Reading a nanobody interface on a DUF4265 domain-containing protein

Target, a DUF4265 domain-containing protein from Paenibacillus baekrokdamisoli: MQLCFDGMGREIEILDVTQIDVDTVRMEENPIFTDRVSFGDIIKVREDKDTYHYIETLKKSKLARYTWLLTKEASESQALMELKNQVMRMNGNFQQVFGGLVIINVPVDSEFNVEEAINNIVER
Binder, the starting nanobody: QVQLVESGGGLVQAGGSLRLSCAASGSITTILMMGWYRQAPGKQRELVAAIYLYDILNYADSVKGRFTISRDNAKNTVYLQMNSLKPGDTAVYYCNLADFGRRRISNYWGQGTQVTVSS

Residues were numbered sequentially along each chain as shown, not by an antibody scheme. The structures were all predicted, and the labels of stronger and weaker binding rested on scores of those modelled interfaces; nothing was measured.

The site on the target combined greasy and polar surface. Leu69, Leu70 and Leu101 lay in strands, with Phe33, Phe98 and Gly99 in neighboring loops. Around them sat the charged residues Glu11, Glu13, Asp50 and Lys72. In the starting model, the nanobody's first loop placed Leu32 and Met33 against target Phe98. Its second loop brought Tyr52, Leu53 and Tyr54 to Phe98, Gly99 and the Leu70 to Lys72 stretch. Its third loop used Ala98, Phe100, Ile105 and Asn107, which reached Phe33, Leu69, Leu101 and Glu11. Framework residues Gln39, Gln44 and Arg45 touched Asp50 and Gln2. Each candidate below carried one change to the current baseline, which at first was the starting design.

The first candidate changed tyrosine 52 to aspartate, in the second loop. It was expected to be a much weaker binder, and the baseline stayed as it was. Tyr52 had rested on target Phe98, whereas the model gave no reliable placement for Asp52. A likely reason is that a short, charged side chain could not replace the tyrosine's broad contact with an aromatic residue.

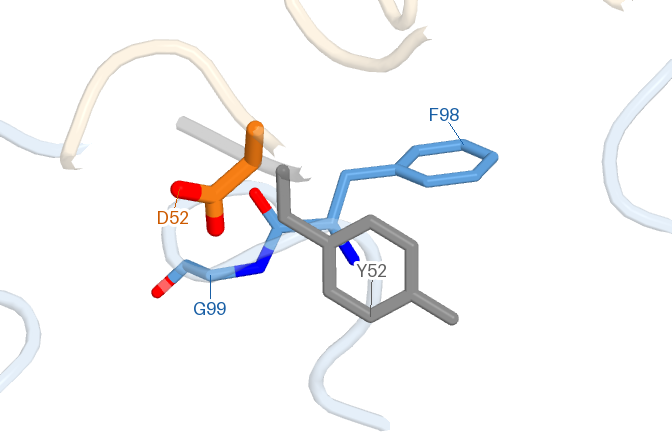
Tyrosine 52 to aspartate, laid onto the earlier design's pose, is shown near target Phe98 and Gly99, with the old side chain in gray, the new one in orange and the target's residues in blue. Dashes in these pictures mark polar contacts in a single prediction; only those that persist from model to model count as bonds in the text.

The next candidate changed alanine 98 to tyrosine, in the third loop. The modelled interface deteriorated, so the change was dropped. Both residues lay against target Phe33 and Phe98, but with Tyr98 in place the binder's Ile105 lost its contact with Phe33. New contacts from Thr30 to Leu69 and from Phe100 to Thr67 did not make up for this. The bulk of tyrosine probably crowded a place that had held a very small side chain.

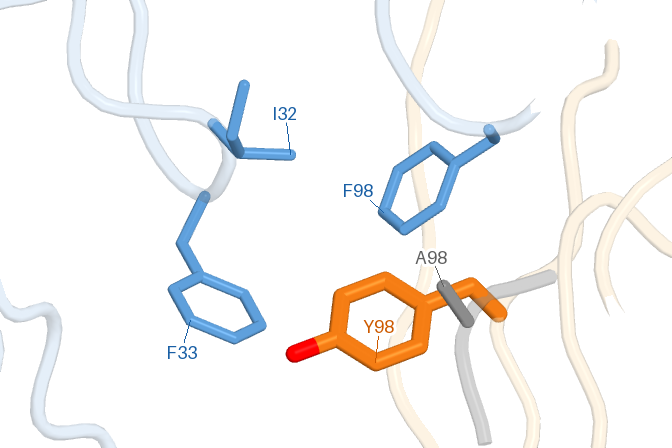
Alanine 98 to tyrosine is shown beside target Ile32, Phe33 and Phe98.

Position 52 came up again, this time with tyrosine changed to glutamate. By the score this candidate was superior, and it became the new baseline. Glu52 kept the contact with target Phe98, and the side chain of binder Trp109 gained a hydrogen bond to the backbone of Ile12. Leu53 no longer touched Gly100. Glutamate and aspartate carry the same charge, so the difference between them may lie in length: the longer side chain could still lie along Phe98.

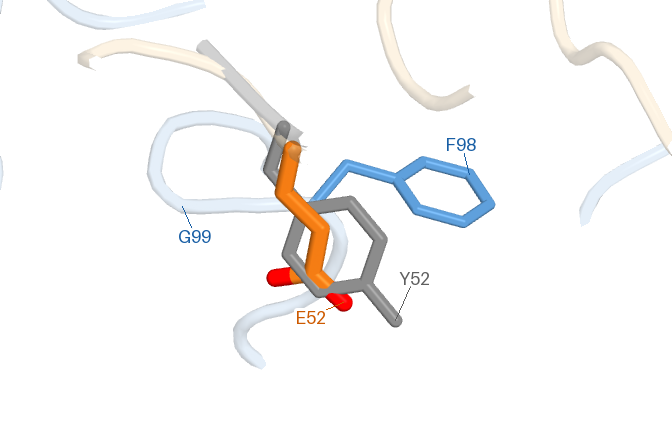
Tyrosine 52 to glutamate is shown near target Phe98 and Gly99.

Alanine 98 was then changed to isoleucine. This candidate scored about level with the baseline and was not carried forward. Ile98 touched the same two phenylalanines, Phe33 and Phe98. Elsewhere there was an exchange: Thr30 and Leu53 reached Leu69 and Gln44 bonded to Asp50, while Tyr37 left Ile14, Gln39 lost its bond to Asp50 and the backbone of Arg45 lost its bond to Gln2. Extra greasy surface at position 98 may have been offset by these framework losses.

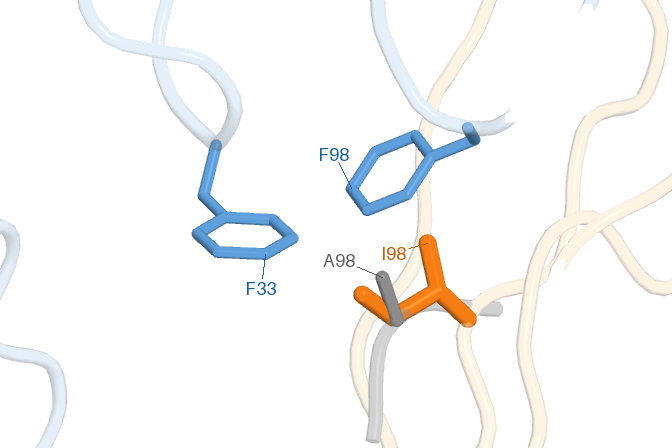
Alanine 98 to isoleucine is shown against target Phe33 and Phe98.

In the second loop, leucine 53 was changed to lysine. The result was inferior by the score, and leucine was kept. The backbone of residue 53 still paired with the backbone of Phe98, Lys53 lay against Leu69, and Glu52 even gained a hydrogen bond to the backbone of Gly99. A plausible cost is that of placing a positive charge beside greasy Leu69 and Phe98, which a simple list of contacts does not reveal.

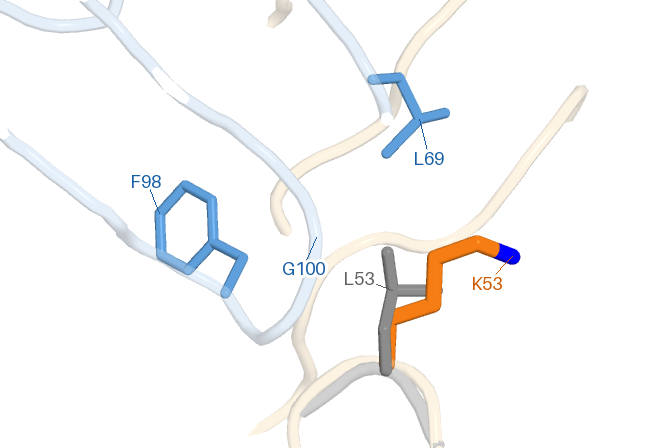
Leucine 53 to lysine is shown with target Leu69, Phe98 and Gly100.

Methionine 33, in the first loop, was changed to tryptophan. The modelled interface deteriorated badly, and the baseline was unchanged. Trp33 still met target Phe98, as Met33 had. Several framework contacts went, however: Tyr37 and Arg45 came away from Ile14, and Gln39 lost its bond to Asp50. New contacts from Gln44, Glu52 and Phe100 did not compensate. Tryptophan is much larger than methionine, so it may have pushed the binder slightly out of its earlier fit.

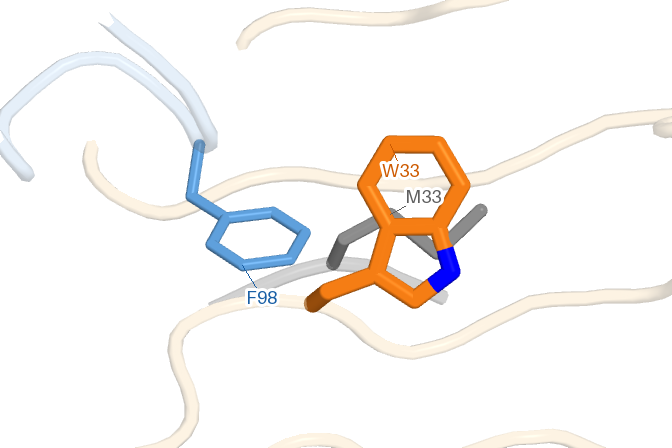
Methionine 33 to tryptophan is shown at target Phe98.

Asparagine 107, late in the third loop, was changed to glutamine. This candidate was expected to be a stronger binder and was taken as the new baseline. Both side chains made a hydrogen bond to the backbone of Ile12 and lay against Phe33. The listed contacts were therefore identical and do not explain the gain. Glutamine is one carbon longer with the same polar end group, and that extra reach may have eased the fit.

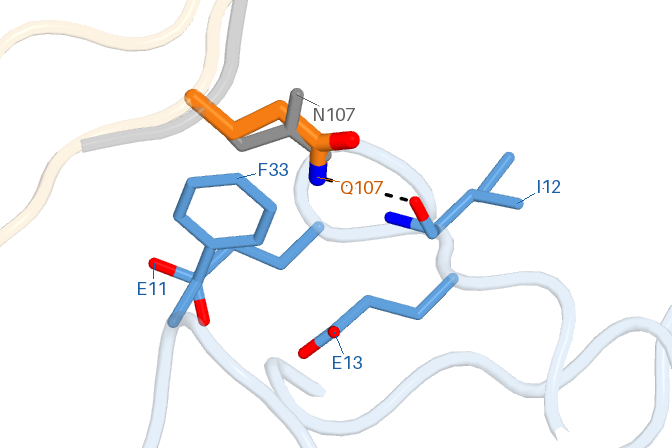
Asparagine 107 to glutamine is shown with target Glu11, Ile12, Glu13 and Phe33.

Isoleucine 105, also in the third loop, was changed to valine. By the score the candidate was inferior, and isoleucine remained. Val105 touched the same three target residues, Ile32, Phe33 and Leu101. Leu32 and Phe100 both gained contact with Leu101, while Gln44 lost its bond to the backbone of Met1. Valine is one carbon smaller, so it probably filled the greasy patch less completely.

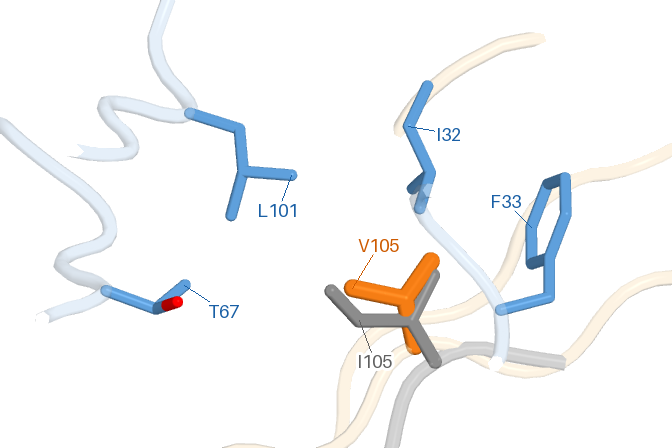
Isoleucine 105 to valine is shown among target Ile32, Phe33, Thr67 and Leu101.

Asparagine 58, at the edge of the second loop, was changed to histidine. The candidate was expected to be a weaker binder, and asparagine was retained. Neither residue had a steady contact with the target, and the only difference noted was a new hydrogen bond from Glu52 to the backbone of Gly99. The contacts do not account for the loss.

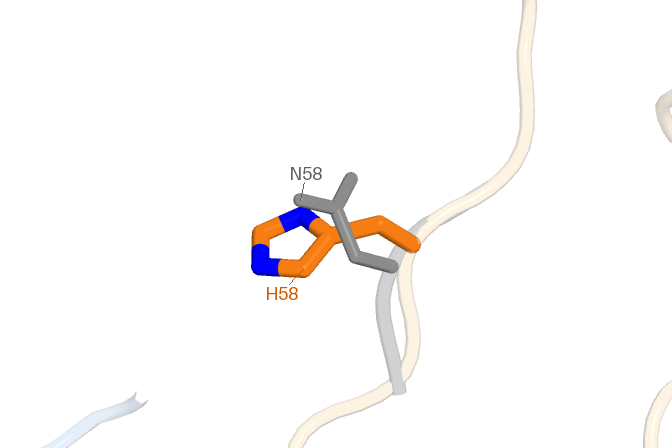
Asparagine 58 to histidine is shown at a position with no target residue close enough to be drawn.

Tyrosine 54, in the second loop, was changed to glycine. The modelled interface became far worse, and the change was rejected. Tyr54 had made a side-chain hydrogen bond to the backbone of Leu70 and had covered Thr71, Lys72 and Gly99. Gly54 kept none of this, and the neighboring backbone pairing between Leu53 and Phe98 was lost as well. With no side chain, glycine had nothing with which to hold that part of the target.

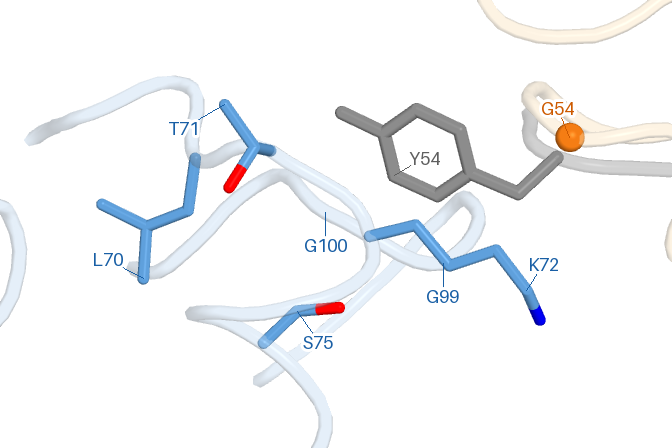
Tyrosine 54 to glycine is shown near target Leu70, Thr71, Lys72, Ser75, Gly99 and Gly100.

Leucine 32, in the first loop, was changed to glutamate. This candidate was far inferior by the score and left the baseline in place. Leu32 had touched Leu69 and Phe98; Glu32 kept only Leu69, and the whole binder shifted on the target. Tyr37, Gln39 and Gln44 lost framework contacts, although Glu52 and Tyr54 found new ones. A negative charge was probably a poor match for this greasy spot.

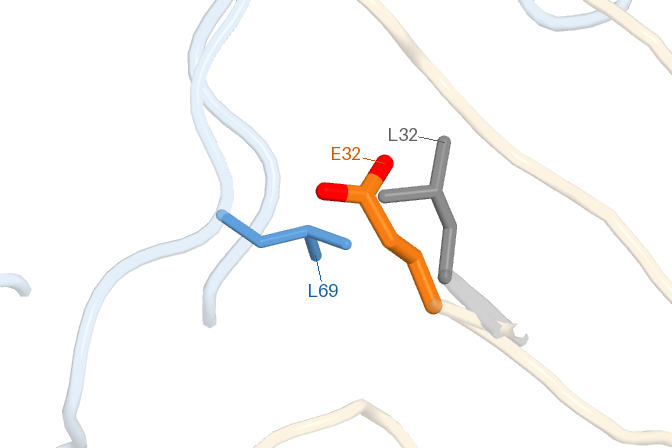
Leucine 32 to glutamate is shown at target Leu69, with the old binder laid onto the new pose.

The same leucine 32 was next changed to phenylalanine. The outcome was again a weaker expected binder, though by a smaller margin than with glutamate, and leucine stayed. Phe32 had no steady contact with the target, so both Leu69 and Phe98 lost their partner. Phenylalanine is greasy too, which suggests that the size and shape of the side chain mattered here as well as its character.

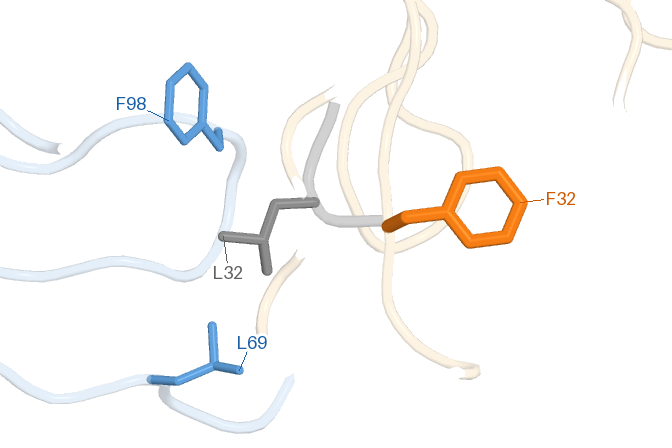
Leucine 32 to phenylalanine is shown with target Leu69 and Phe98.

A third candidate at this position changed leucine 32 to methionine. The modelled interface deteriorated sharply, and leucine was kept once more. Met32 held Leu69 but not Phe98, and the binder shifted again. Ala98 also left Phe98, and Ile105 left Ile32. Methionine is close to leucine in size but longer and unbranched, so the compact, branched shape of leucine may have been what suited this spot.

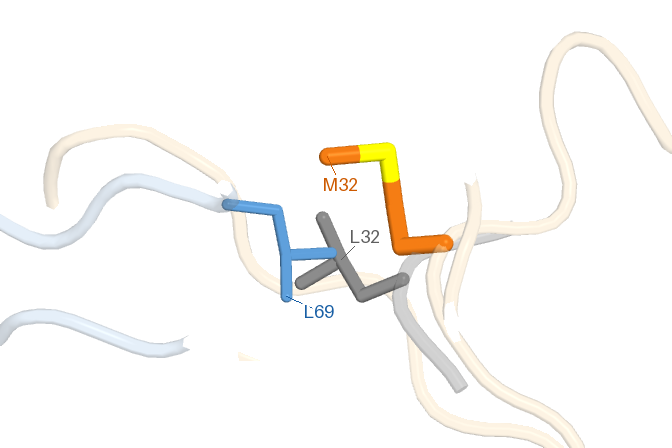
Leucine 32 to methionine is shown at target Leu69, with the old binder laid onto the new pose.

Phenylalanine 100, in the third loop, was changed to methionine. The candidate was superior by the score and became the baseline. Both side chains lay on Leu69, and binder Trp109 gained a contact with Ile12. A flexible, greasy side chain may have settled against Leu69 more easily than a rigid ring, although the contacts offer only modest support for that reading.

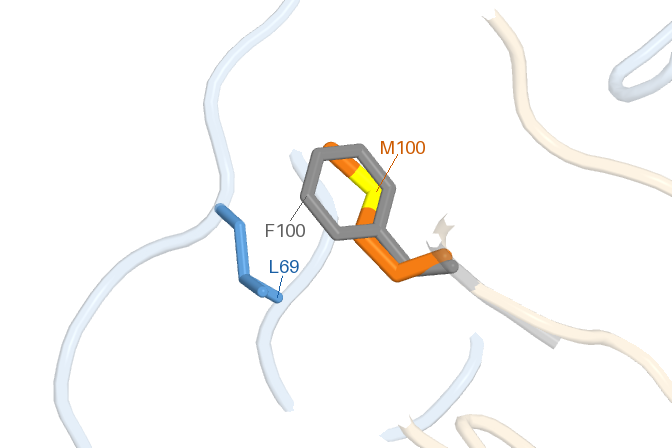
Phenylalanine 100 to methionine is shown at target Leu69.

Tyrosine 54 was tested again, now changed to asparagine. This candidate was expected to bind less well, and tyrosine was retained. In the current baseline Tyr54 bonded to the backbone of both Leu70 and Lys72 and lay over Thr71, Lys72 and Gly99. Asn54 kept only the contact with Lys72. Asparagine is polar but small, so it probably could not cover the same area.

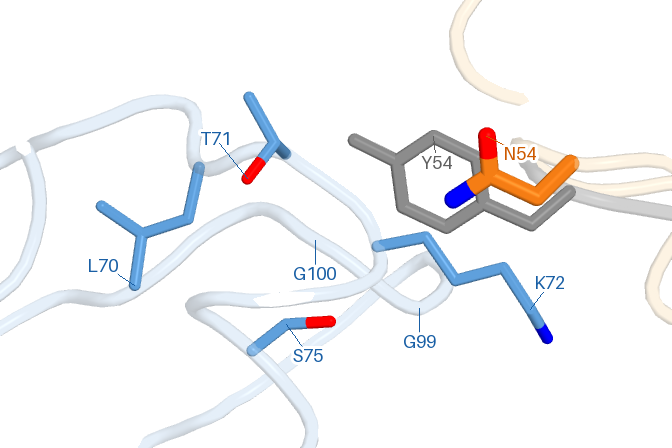
Tyrosine 54 to asparagine is shown near target Leu70, Thr71, Lys72, Ser75, Gly99 and Gly100.

Glutamine 107 was changed to glutamate. The modelled interface deteriorated, and glutamine stayed. Glu107 still lay on Phe33 but lost the hydrogen bond to the backbone of Ile12. Arg45 lost its contacts with Gln2 and Ile14, and Trp109 came off Ile12, while Met100 gained Leu101. The two side chains are nearly the same size, so charge is the likely culprit, since target Glu11 and Glu13 are also negative.

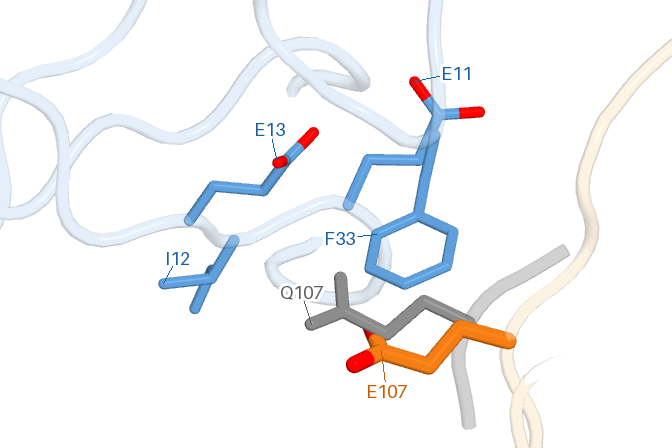
Glutamine 107 to glutamate is shown with target Glu11, Ile12, Glu13 and Phe33.

Alanine 98 to isoleucine was then repeated on the current baseline. This time the candidate was inferior by the score, and alanine was kept. Ile98 again touched Phe33 and Phe98, and Leu53 and Met100 gained contacts with Leu69 and Leu101. Against that, Arg45 lost Gln2 and Ile14, and Trp109 lost Ile12. The added bulk may have disturbed the framework edge, which would also fit the earlier, level result.

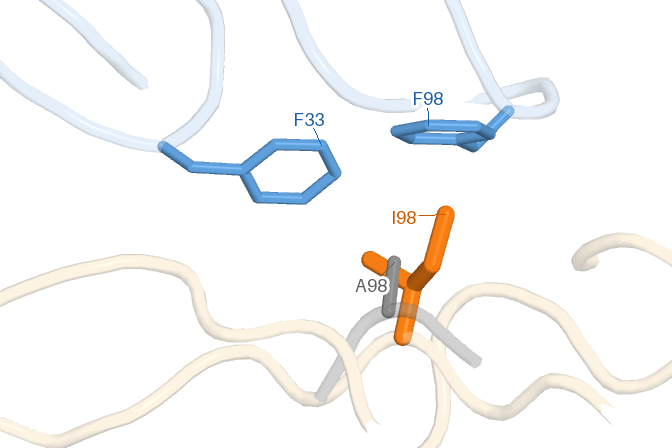
Alanine 98 to isoleucine, on the later baseline, is shown against target Phe33 and Phe98.

The best design overall was therefore the one carrying glutamate 52, glutamine 107 and methionine 100.

Final nanobody: QVQLVESGGGLVQAGGSLRLSCAASGSITTILMMGWYRQAPGKQRELVAAIELYDILNYADSVKGRFTISRDNAKNTVYLQMNSLKPGDTAVYYCNLADMGRRRISQYWGQGTQVTVSS

It was ranked far above the starting design, and its interface was predicted with confidence. In that model, Arg104 also formed a salt bridge with target Glu11 and a side-chain hydrogen bond to the backbone of Phe33.

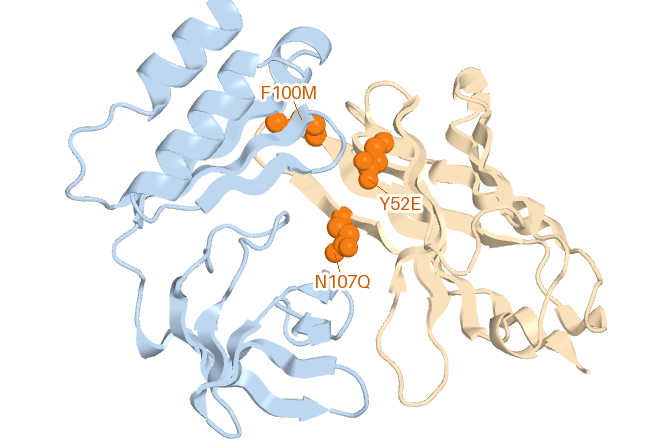
The whole final complex is shown with the target in pale blue, the binder in pale orange and the side chains that differ from the start as orange spheres.

What did this target want from a binder? In the first loop, the predictions favored leucine at position 32, against Leu69 and Phe98; a charged, an aromatic and an unbranched replacement all lost ground. They favored methionine over the much larger tryptophan at 33. In the second loop, they favored glutamate at 52, with enough length to stay on Phe98, and disfavored the shorter aspartate. Greasy leucine was preferred to lysine at 53, and a large side chain able to hydrogen bond, tyrosine, at 54, where glycine and asparagine gave up most of the contact. Asparagine was preferred to histidine at 58, for reasons the contacts leave open.

In the third loop, the predictions favored a small residue at 98: tyrosine was worse, and isoleucine was level once and worse once. Flexible, greasy methionine was preferred at 100, and isoleucine, rather than the smaller valine, at 105. At 107 they favored a neutral, polar side chain with the reach of glutamine, and went against a negative charge near Glu11 and Glu13. The framework contacts of Arg45 and Trp109 with Gln2, Ile12 and Ile14 seem worth preserving, but those residues were never changed themselves, so their own share remains uncertain. Finally, a new contact was no guarantee of a better design: Glu52 gained a bond to the backbone of Gly99 in several candidates that scored worse.